# Designing a minibinder for a methyltransferase

The target is a methyltransferase from Actinomycetes, possibly a single domain of it.

Target sequence: MGFDRLEEIVADAREQGWFVEGSANDEQLAFLRAAAAGVEVRQIAEIGFNAGFSSHAFLDANPGARVTSFDLAEHQYVSAAKKHIDEEFPGRHTLIAGDSLETVPQFGDSEPDQRFDLIFIDGGHTYDIARADITNMRRLAHEKTVLIFDDLPAGMPQITSRVRSAEHAGHSGRRA

Starting binder: MKAFFYRNYETGRVIVVIRIKTKDFDDDLFDDLIDELEYPESHDYDDHQVSFEELLKKFKEEFL

Predicted complex (target, then binder):
Amino acid sequence: MGFDRLEEIVADAREQGWFVEGSANDEQLAFLRAAAAGVEVRQIAEIGFNAGFSSHAFLDANPGARVTSFDLAEHQYVSAAKKHIDEEFPGRHTLIAGDSLETVPQFGDSEPDQRFDLIFIDGGHTYDIARADITNMRRLAHEKTVLIFDDLPAGMPQITSRVRSAEHAGHSGRRA
Amino acid sequence: MKAFFYRNYETGRVIVVIRIKTKDFDDDLFDDLIDELEYPESHDYDDHQVSFEELLKKFKEEFL
């Protein structure tokens, strides 16, 4: 029922001519629900709230979990989705608006003892953004923290060439 | 296990699961992670892929 409401919010936004990013994928959502259901998962961070599908999956799968979402939050459908999430899961969701390259480090400065058990990054950005988001989240992790990165930017030739060069240097003694 | 990868062939999306704060995770391991994912053409190569069911099984065994 609550998930269907998010689908209605997306449908309404598209009818009004808005482009809606971050559409749900059934396999992704099933995996995210399984990850959030772990008995030790209580604090969840995500980069990319969008239309709220991943936040909904986390909160629905584990009644003991809280979610902190980092999102630019510039689209009207984000506000509608956020309102619905708060109505369905009162007190269990925080949305931090802004560029994650700035807001995640600022959060770490303001909440220096916060650690997340599960971190989800909705990717699809450049390598530099993906690396920065992962690096900035390490500060908010503990030894059992699991990070899930969806849609990691693939196949940037310059990145690939740099990594392959390092591997050749490291394995030079076993040329076949 | 530090990381593993799953690609959905119908959507082309790649999911990576990582323990990011172990004492073994450094810049070289991040670069290795990127190398494992540089196979955008690996839609044609299945050597490092698992089915969705295998992904869930590995996740439960390694991370829970």

All structures here are computer models, and every binding effect is predicted from them rather than measured.

## Trial 1: D32->W

D32, in the binder's first helix, has no consistent contact with the target. Is D32->W predicted to damage binding?

Result: It is; binding suffers. The variant cannot be placed reliably on the target, so no contacts explain the loss. The starting design remains the parent.

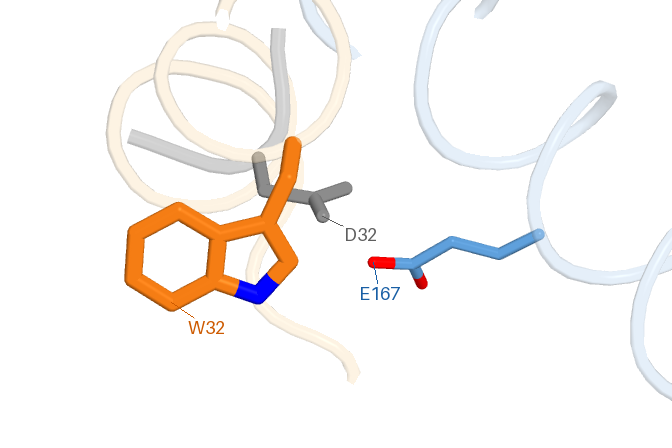
D32->W near target E167, with the variant overlaid on the parent's pose, the old side chain gray, the new one orange and target residues blue. These views use one predicted model apiece and draw its polar contacts as dashes; the text goes by what most predictions agree on, which may be fewer bonds.

## Trial 2: T22->L/F25->W/L56->A

In a binder loop, T22 grazes target R138, while F25 rests against it and hydrogen-bonds to it through the backbone. L56, in the second helix, touches target F31. What is the expected outcome of T22->L/F25->W/L56->A?

Result: Probably improved binding, and this becomes the parent. The binder repositions, and A56 hardly reaches target F31. L22 lies against target A141, H142 and E143. W25 contacts target M137, R138, A141 and L147, among others, and hydrogen-bonds to the I134 backbone. Fuller coverage of this partly hydrophobic patch may explain the gain, though no mutation is tested alone.

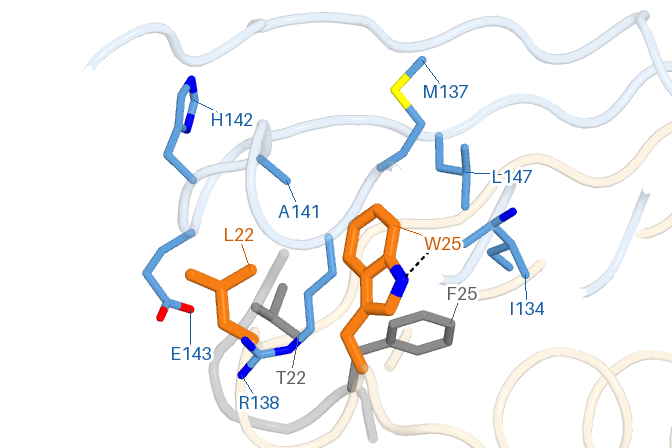
F25->W and T22->L among target I134, M137, R138, A141 and L147, with the old binder overlaid on the new pose.

## Trial 3: V14->T/I18->L/Y39->D/S42->K

V14 and I18, in the binder's second strand, touch target L152 and L147 respectively and pair with their backbones. Loop residues Y39 and S42 have no lasting contacts. Does V14->T/I18->L/Y39->D/S42->K improve predicted binding?

Result: No, it stays about the same, and the parent stands. T14 and L18 keep the same partners, while D39 and K42 find none. Similarly sized replacements apparently preserve the strand pairing.

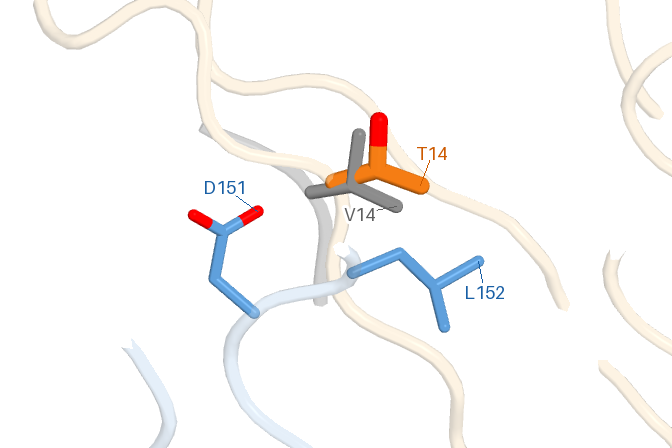
V14->T beside target D151 and L152.

## Trial 4: I15->L/I18->A

On that binder strand, I15 touches target D150, and I18 lies against target L147. Does I15->L/I18->A damage binding in the model?

Result: It doesn't; predicted binding improves, and both mutations are kept. L15 also reaches target F31 and I148, hydrophobic partners suited to leucine. A18 retains its backbone bond but gives up side-chain contact with target L147, which binder I20 now touches. The smaller residue may let the strand settle better.

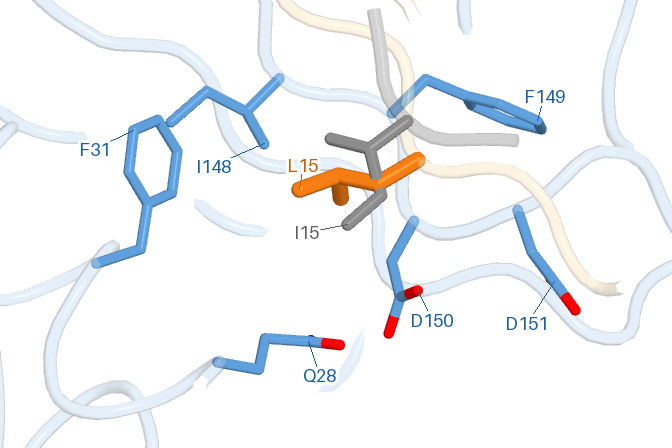
I15->L among target Q28, F31, I148 and D150.

## Trial 5: R13->Y/L15->F/L22->F/L37->F

Binder R13, on the second strand, forms a salt bridge with target D151. L15 touches target F31, I148 and D150, L22 meets the target's A141–E143 loop, and first-helix L37 touches target L152. What should we expect from R13->Y/L15->F/L22->F/L37->F?

Result: Probably diminished binding, so the parent stays. Y13 hydrogen-bonds to target Q28 and D150 but cannot form a salt bridge. F15 and F22 cover much the same ground as before, and F37 loses contact. Either the missing charge or the added bulk could be responsible.

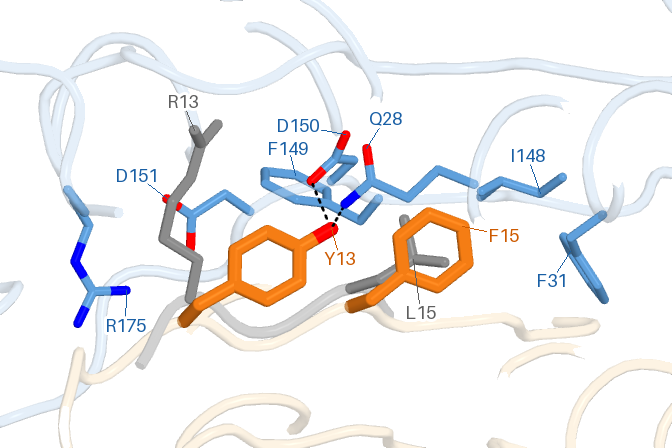
L15->F and R13->Y near target Q28, F31, I148, D150 and D151.

## Trial 6: V16->A/D35->E/L37->M/E41->K

Binder V16 pairs with the backbone of target F149. In the first helix, D35 brushes target R164 and H168, and L37 touches target L152. Loop residue E41 has no regular partner. Is V16->A/D35->E/L37->M/E41->K predicted to bind better?

Result: Yes, modelled binding goes up, giving a new parent. A16 keeps the backbone pairing, M37 touches target A154 as well as L152, and binder L33 now meets target L152. E35 and K41 make no stable contacts. A smaller strand residue and a flexible methionine may ease the fit, but their contributions cannot be separated.

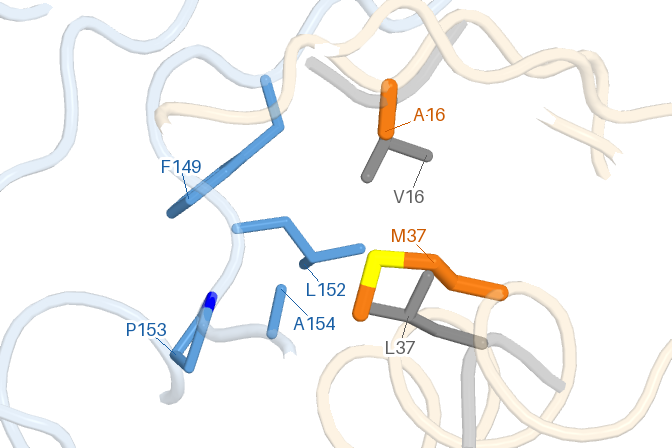
V16->A and L37->M beside target F149, L152 and A154.

## Trial 7: R13->H/D26->N/L33->F/F63->V

Binder R13 forms salt bridges with target D150 and D151, and loop residue D26 skims target T135. In the binder's helices, L33 touches target L152 and F63 touches target V146. Is R13->H/D26->N/L33->F/F63->V expected to harm binding?

Result: It is; predicted binding falls sharply, and the parent is retained. The model finds no dependable placement. Histidine, shorter and mostly uncharged, may serve the target's aspartates poorly, but any of these mutations could contribute.

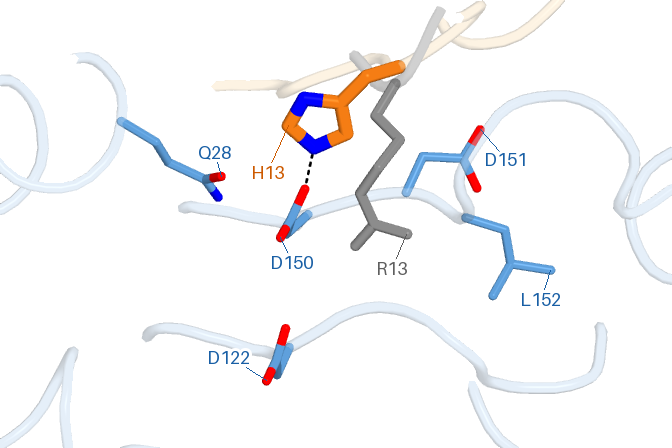
R13->H near target D122, D150 and D151.

## Trial 8: F5->E/D27->Q

F5, in the binder's first strand, touches target L152, and loop residue D27 hydrogen-bonds through its backbone to target R131. What is the expected outcome of F5->E/D27->Q?

Result: Probably much weaker binding, so neither mutation is kept. Q27 preserves the backbone bond, but the pose changes, and neither E5 nor binder L33 reaches target L152. Putting a charge in a hydrophobic position may disturb the binder's own packing.

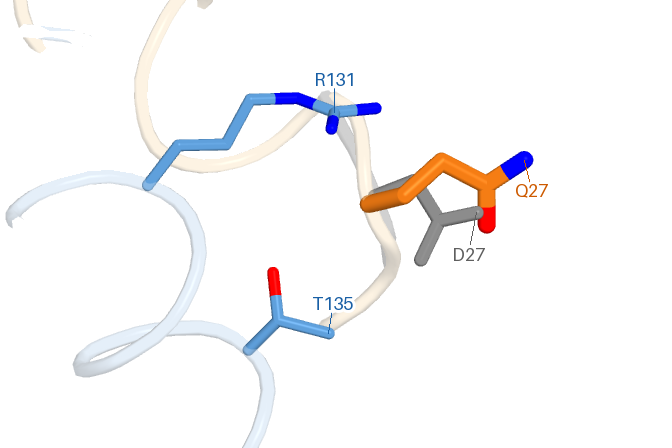
D27->Q near target R131 and T135, with the old binder overlaid on the new pose.

## Trial 9: D28->E/F30->A/E35->D

In the binder's first helix, D28 and E35 lack regular partners, while F30 lies against a broad target surface including Y127, R131, I134 and F149. Does D28->E/F30->A/E35->D strengthen predicted binding?

Result: No, it stays about level, and the parent is unchanged. The binder shifts, with A30 touching only target R131 and I134. E28 remains free, and D35 grazes target Y127. The large ring seems dispensable, although opposing effects could be cancelling.

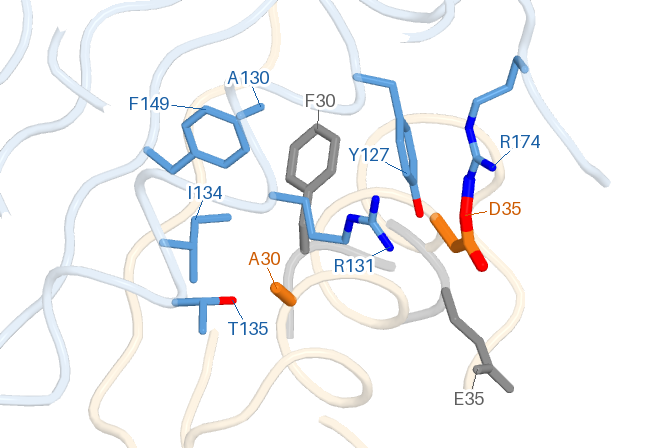
F30->A and E35->D near target Y127, R131, I134 and F149.

## Trial 10: D28->E

Binder D28 has no consistent target contact. Is D28->E alone predicted to damage binding?

Result: It isn't; binding is stable, and the parent stays. E28 also finds no partner, so a longer side chain of the same charge probably matters little here.

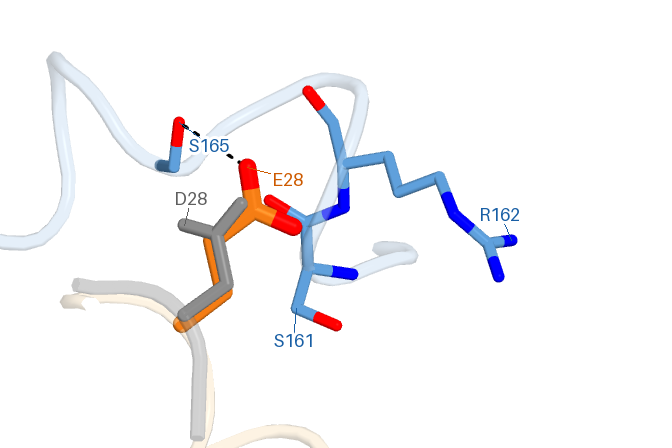
D28->E with target S161, R162 and S165.

## Trial 11: F30->A

Binder F30 spans target residues from Y127 and I134 to F149 and P153. What is the expected outcome of F30->A alone?

Result: Probably improved binding, and this becomes the parent. A30 touches only target R131 and I134, but the binder settles differently. Its D31 gains a salt bridge to target R131, its I34 meets target Y127, and its R13 trades target D151 for a hydrogen bond to Q28. The ring may have obstructed this arrangement. By comparison, trial 9 suggests that E35->D, perhaps together with D28->E, offsets the benefit.

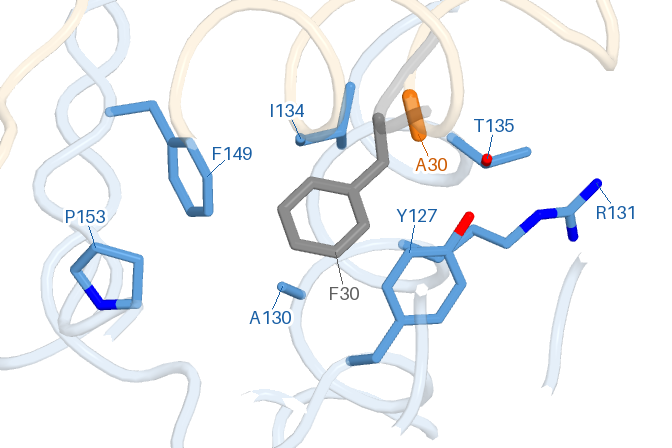
F30->A among target Y127, R131, I134 and F149.

## Trial 12: E35->D/P40->I

Neither binder E35 nor P40, in the loop after the first helix, has a lasting target contact. Does E35->D/P40->I improve binding in the model?

Result: No, it is predicted to bind far worse, and the parent stands. Neither new residue engages the target, yet the pose moves and binder R13 loses its bond to target Q28. The effect may be indirect: aspartate favors helices less than glutamate does, and removing proline can loosen a loop.

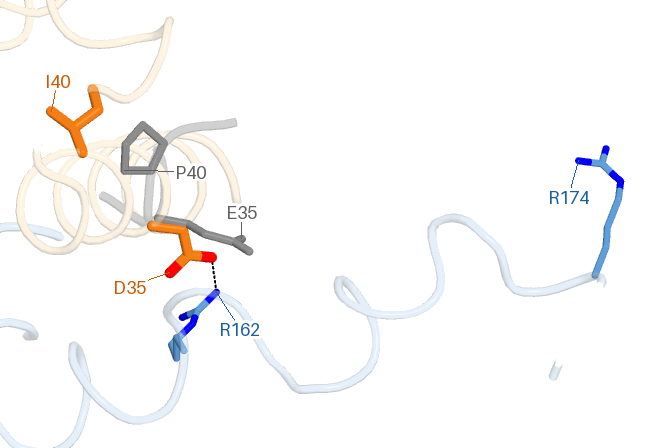
E35->D and P40->I with target R162 and R174.

## Trial 13: F52->W

F52, in the binder's second helix, rests against target E27, Q28 and F31. Is F52->W expected to damage binding?

Result: It is; predicted binding suffers badly, so F52 stays. W52 keeps those neighbors and adds a hydrogen bond to target E27, so the contacts do not explain the drop. The larger, more polar ring may fit less comfortably.

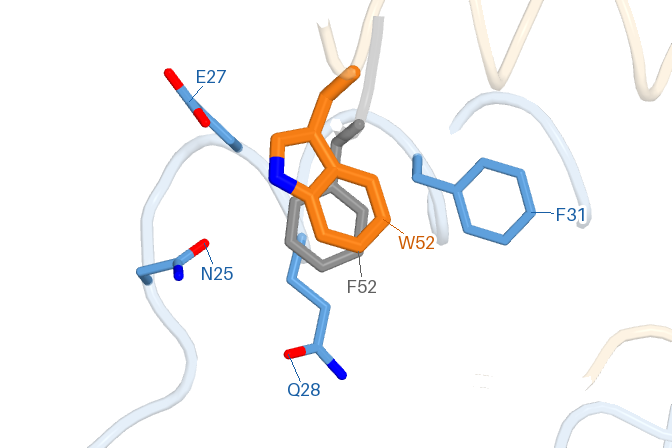
F52->W beside target E27, Q28 and F31.

## Trial 14: R13->V/I20->V/D27->Y/F52->Y

Binder R13 bonds to target Q28 and D150, and F52 touches target E27, Q28 and F31. In the binder's loop, I20 meets target L147, while D27 has no regular partner. What should we expect from R13->V/I20->V/D27->Y/F52->Y?

Result: Probably much weaker binding, and the parent is retained. In a changed pose, Y27 hydrogen-bonds to target R131 and Y52 keeps the old neighbors. However, V13 cannot make arginine's polar bonds, and V20 loses target L147. These losses are plausible causes, though none is isolated.

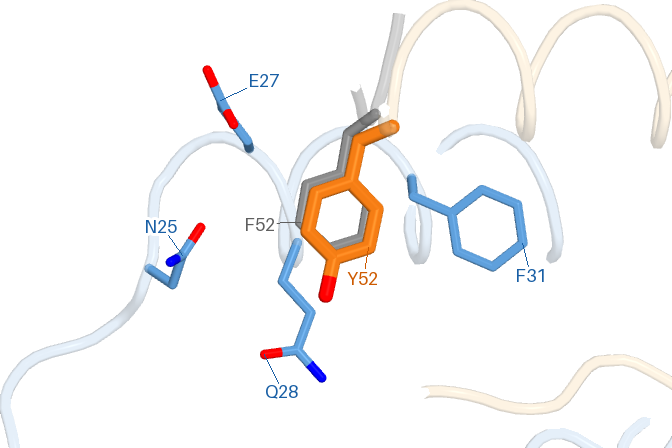
F52->Y beside target E27, Q28 and F31.

## Trial 15: I34->L

I34, in the binder's first helix, touches target Y127. Is I34->L predicted to bind better?

Result: No, modelled binding is far worse, so I34 stays. L34 additionally reaches target A130, R131, I134 and F149, but the binder moves and its R13 loses the bond to target Q28. Leucine meets much of the surface that binder F30 once covered, and may likewise hinder the fit.

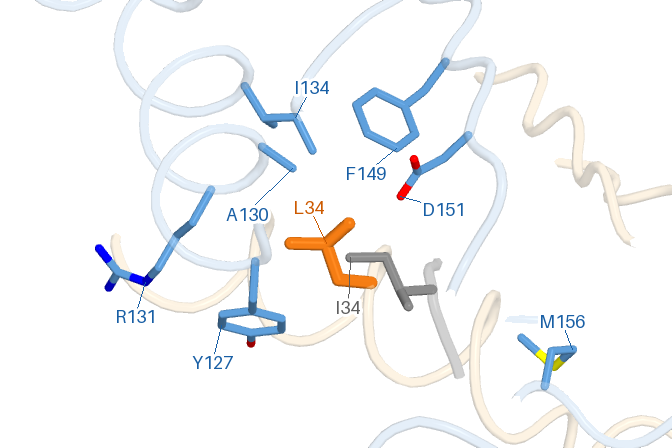
I34->L among target Y127, A130, R131, I134 and F149.

## Trial 16: A18->I

Binder A18 pairs with the backbone of target L147. Is A18->I predicted to damage binding?

Result: It is; binding drops steeply, and the parent stands. I18 keeps the pairing and restores side-chain contact with target L147, but the pose shifts. This single reversal supports the idea from trial 4 that a small residue seats the strand better.

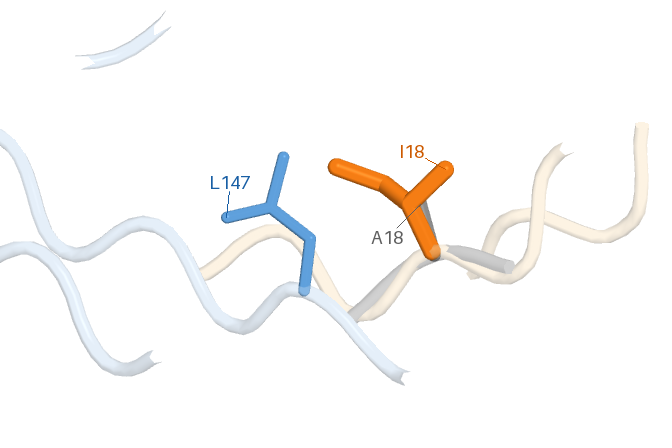
A18->I beside target L147.

## What this target wants from a binder

The best design comes from trial 11 and carries I15->L/V16->A/I18->A/T22->L/F25->W/F30->A/D35->E/L37->M/E41->K/L56->A. It is predicted to bind far better than the start, with a confidently modelled interface.

Final binder: MKAFFYRNYETGRVLAVARIKLKDWDDDLADDLIEEMEYPKSHDYDDHQVSFEELAKKFKEEFL

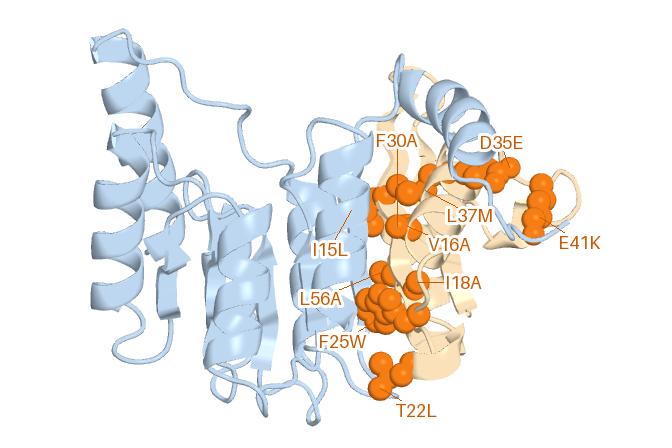
The final complex, with the target pale blue, the binder pale orange and side chains that differ from the start shown as orange spheres.

The predictions favor a binder strand whose positions 14, 16 and 18 pair with the backbone of target D151, F149 and L147. Alanine is preferred at 18 and accommodated at 16. Alongside them, binder L15 meets target I148, and R13 supplies a long, positive side chain for target D150 and Q28. Every variant replacing that arginine fares worse, though always with other mutations present.

Hydrophobic groups flank the strand in the favored model. Binder L22 and W25 cover the target's M137–E143 region, while binder F52, L55, F59 and F63 lie over target F31 and V146. Against the target's Y127–I134 helix, the predictions favor a small residue at binder position 30 and isoleucine at 34, with acidic D31 facing target R131.

They disfavor bulk at binder positions 18 and 30, leucine at 34, and tryptophan at 32 or 52. Even positions without target contacts, such as 35 and 40, call for care. On this target, more contacts often accompany weaker predicted binding, and how the whole binder sits appears to matter more.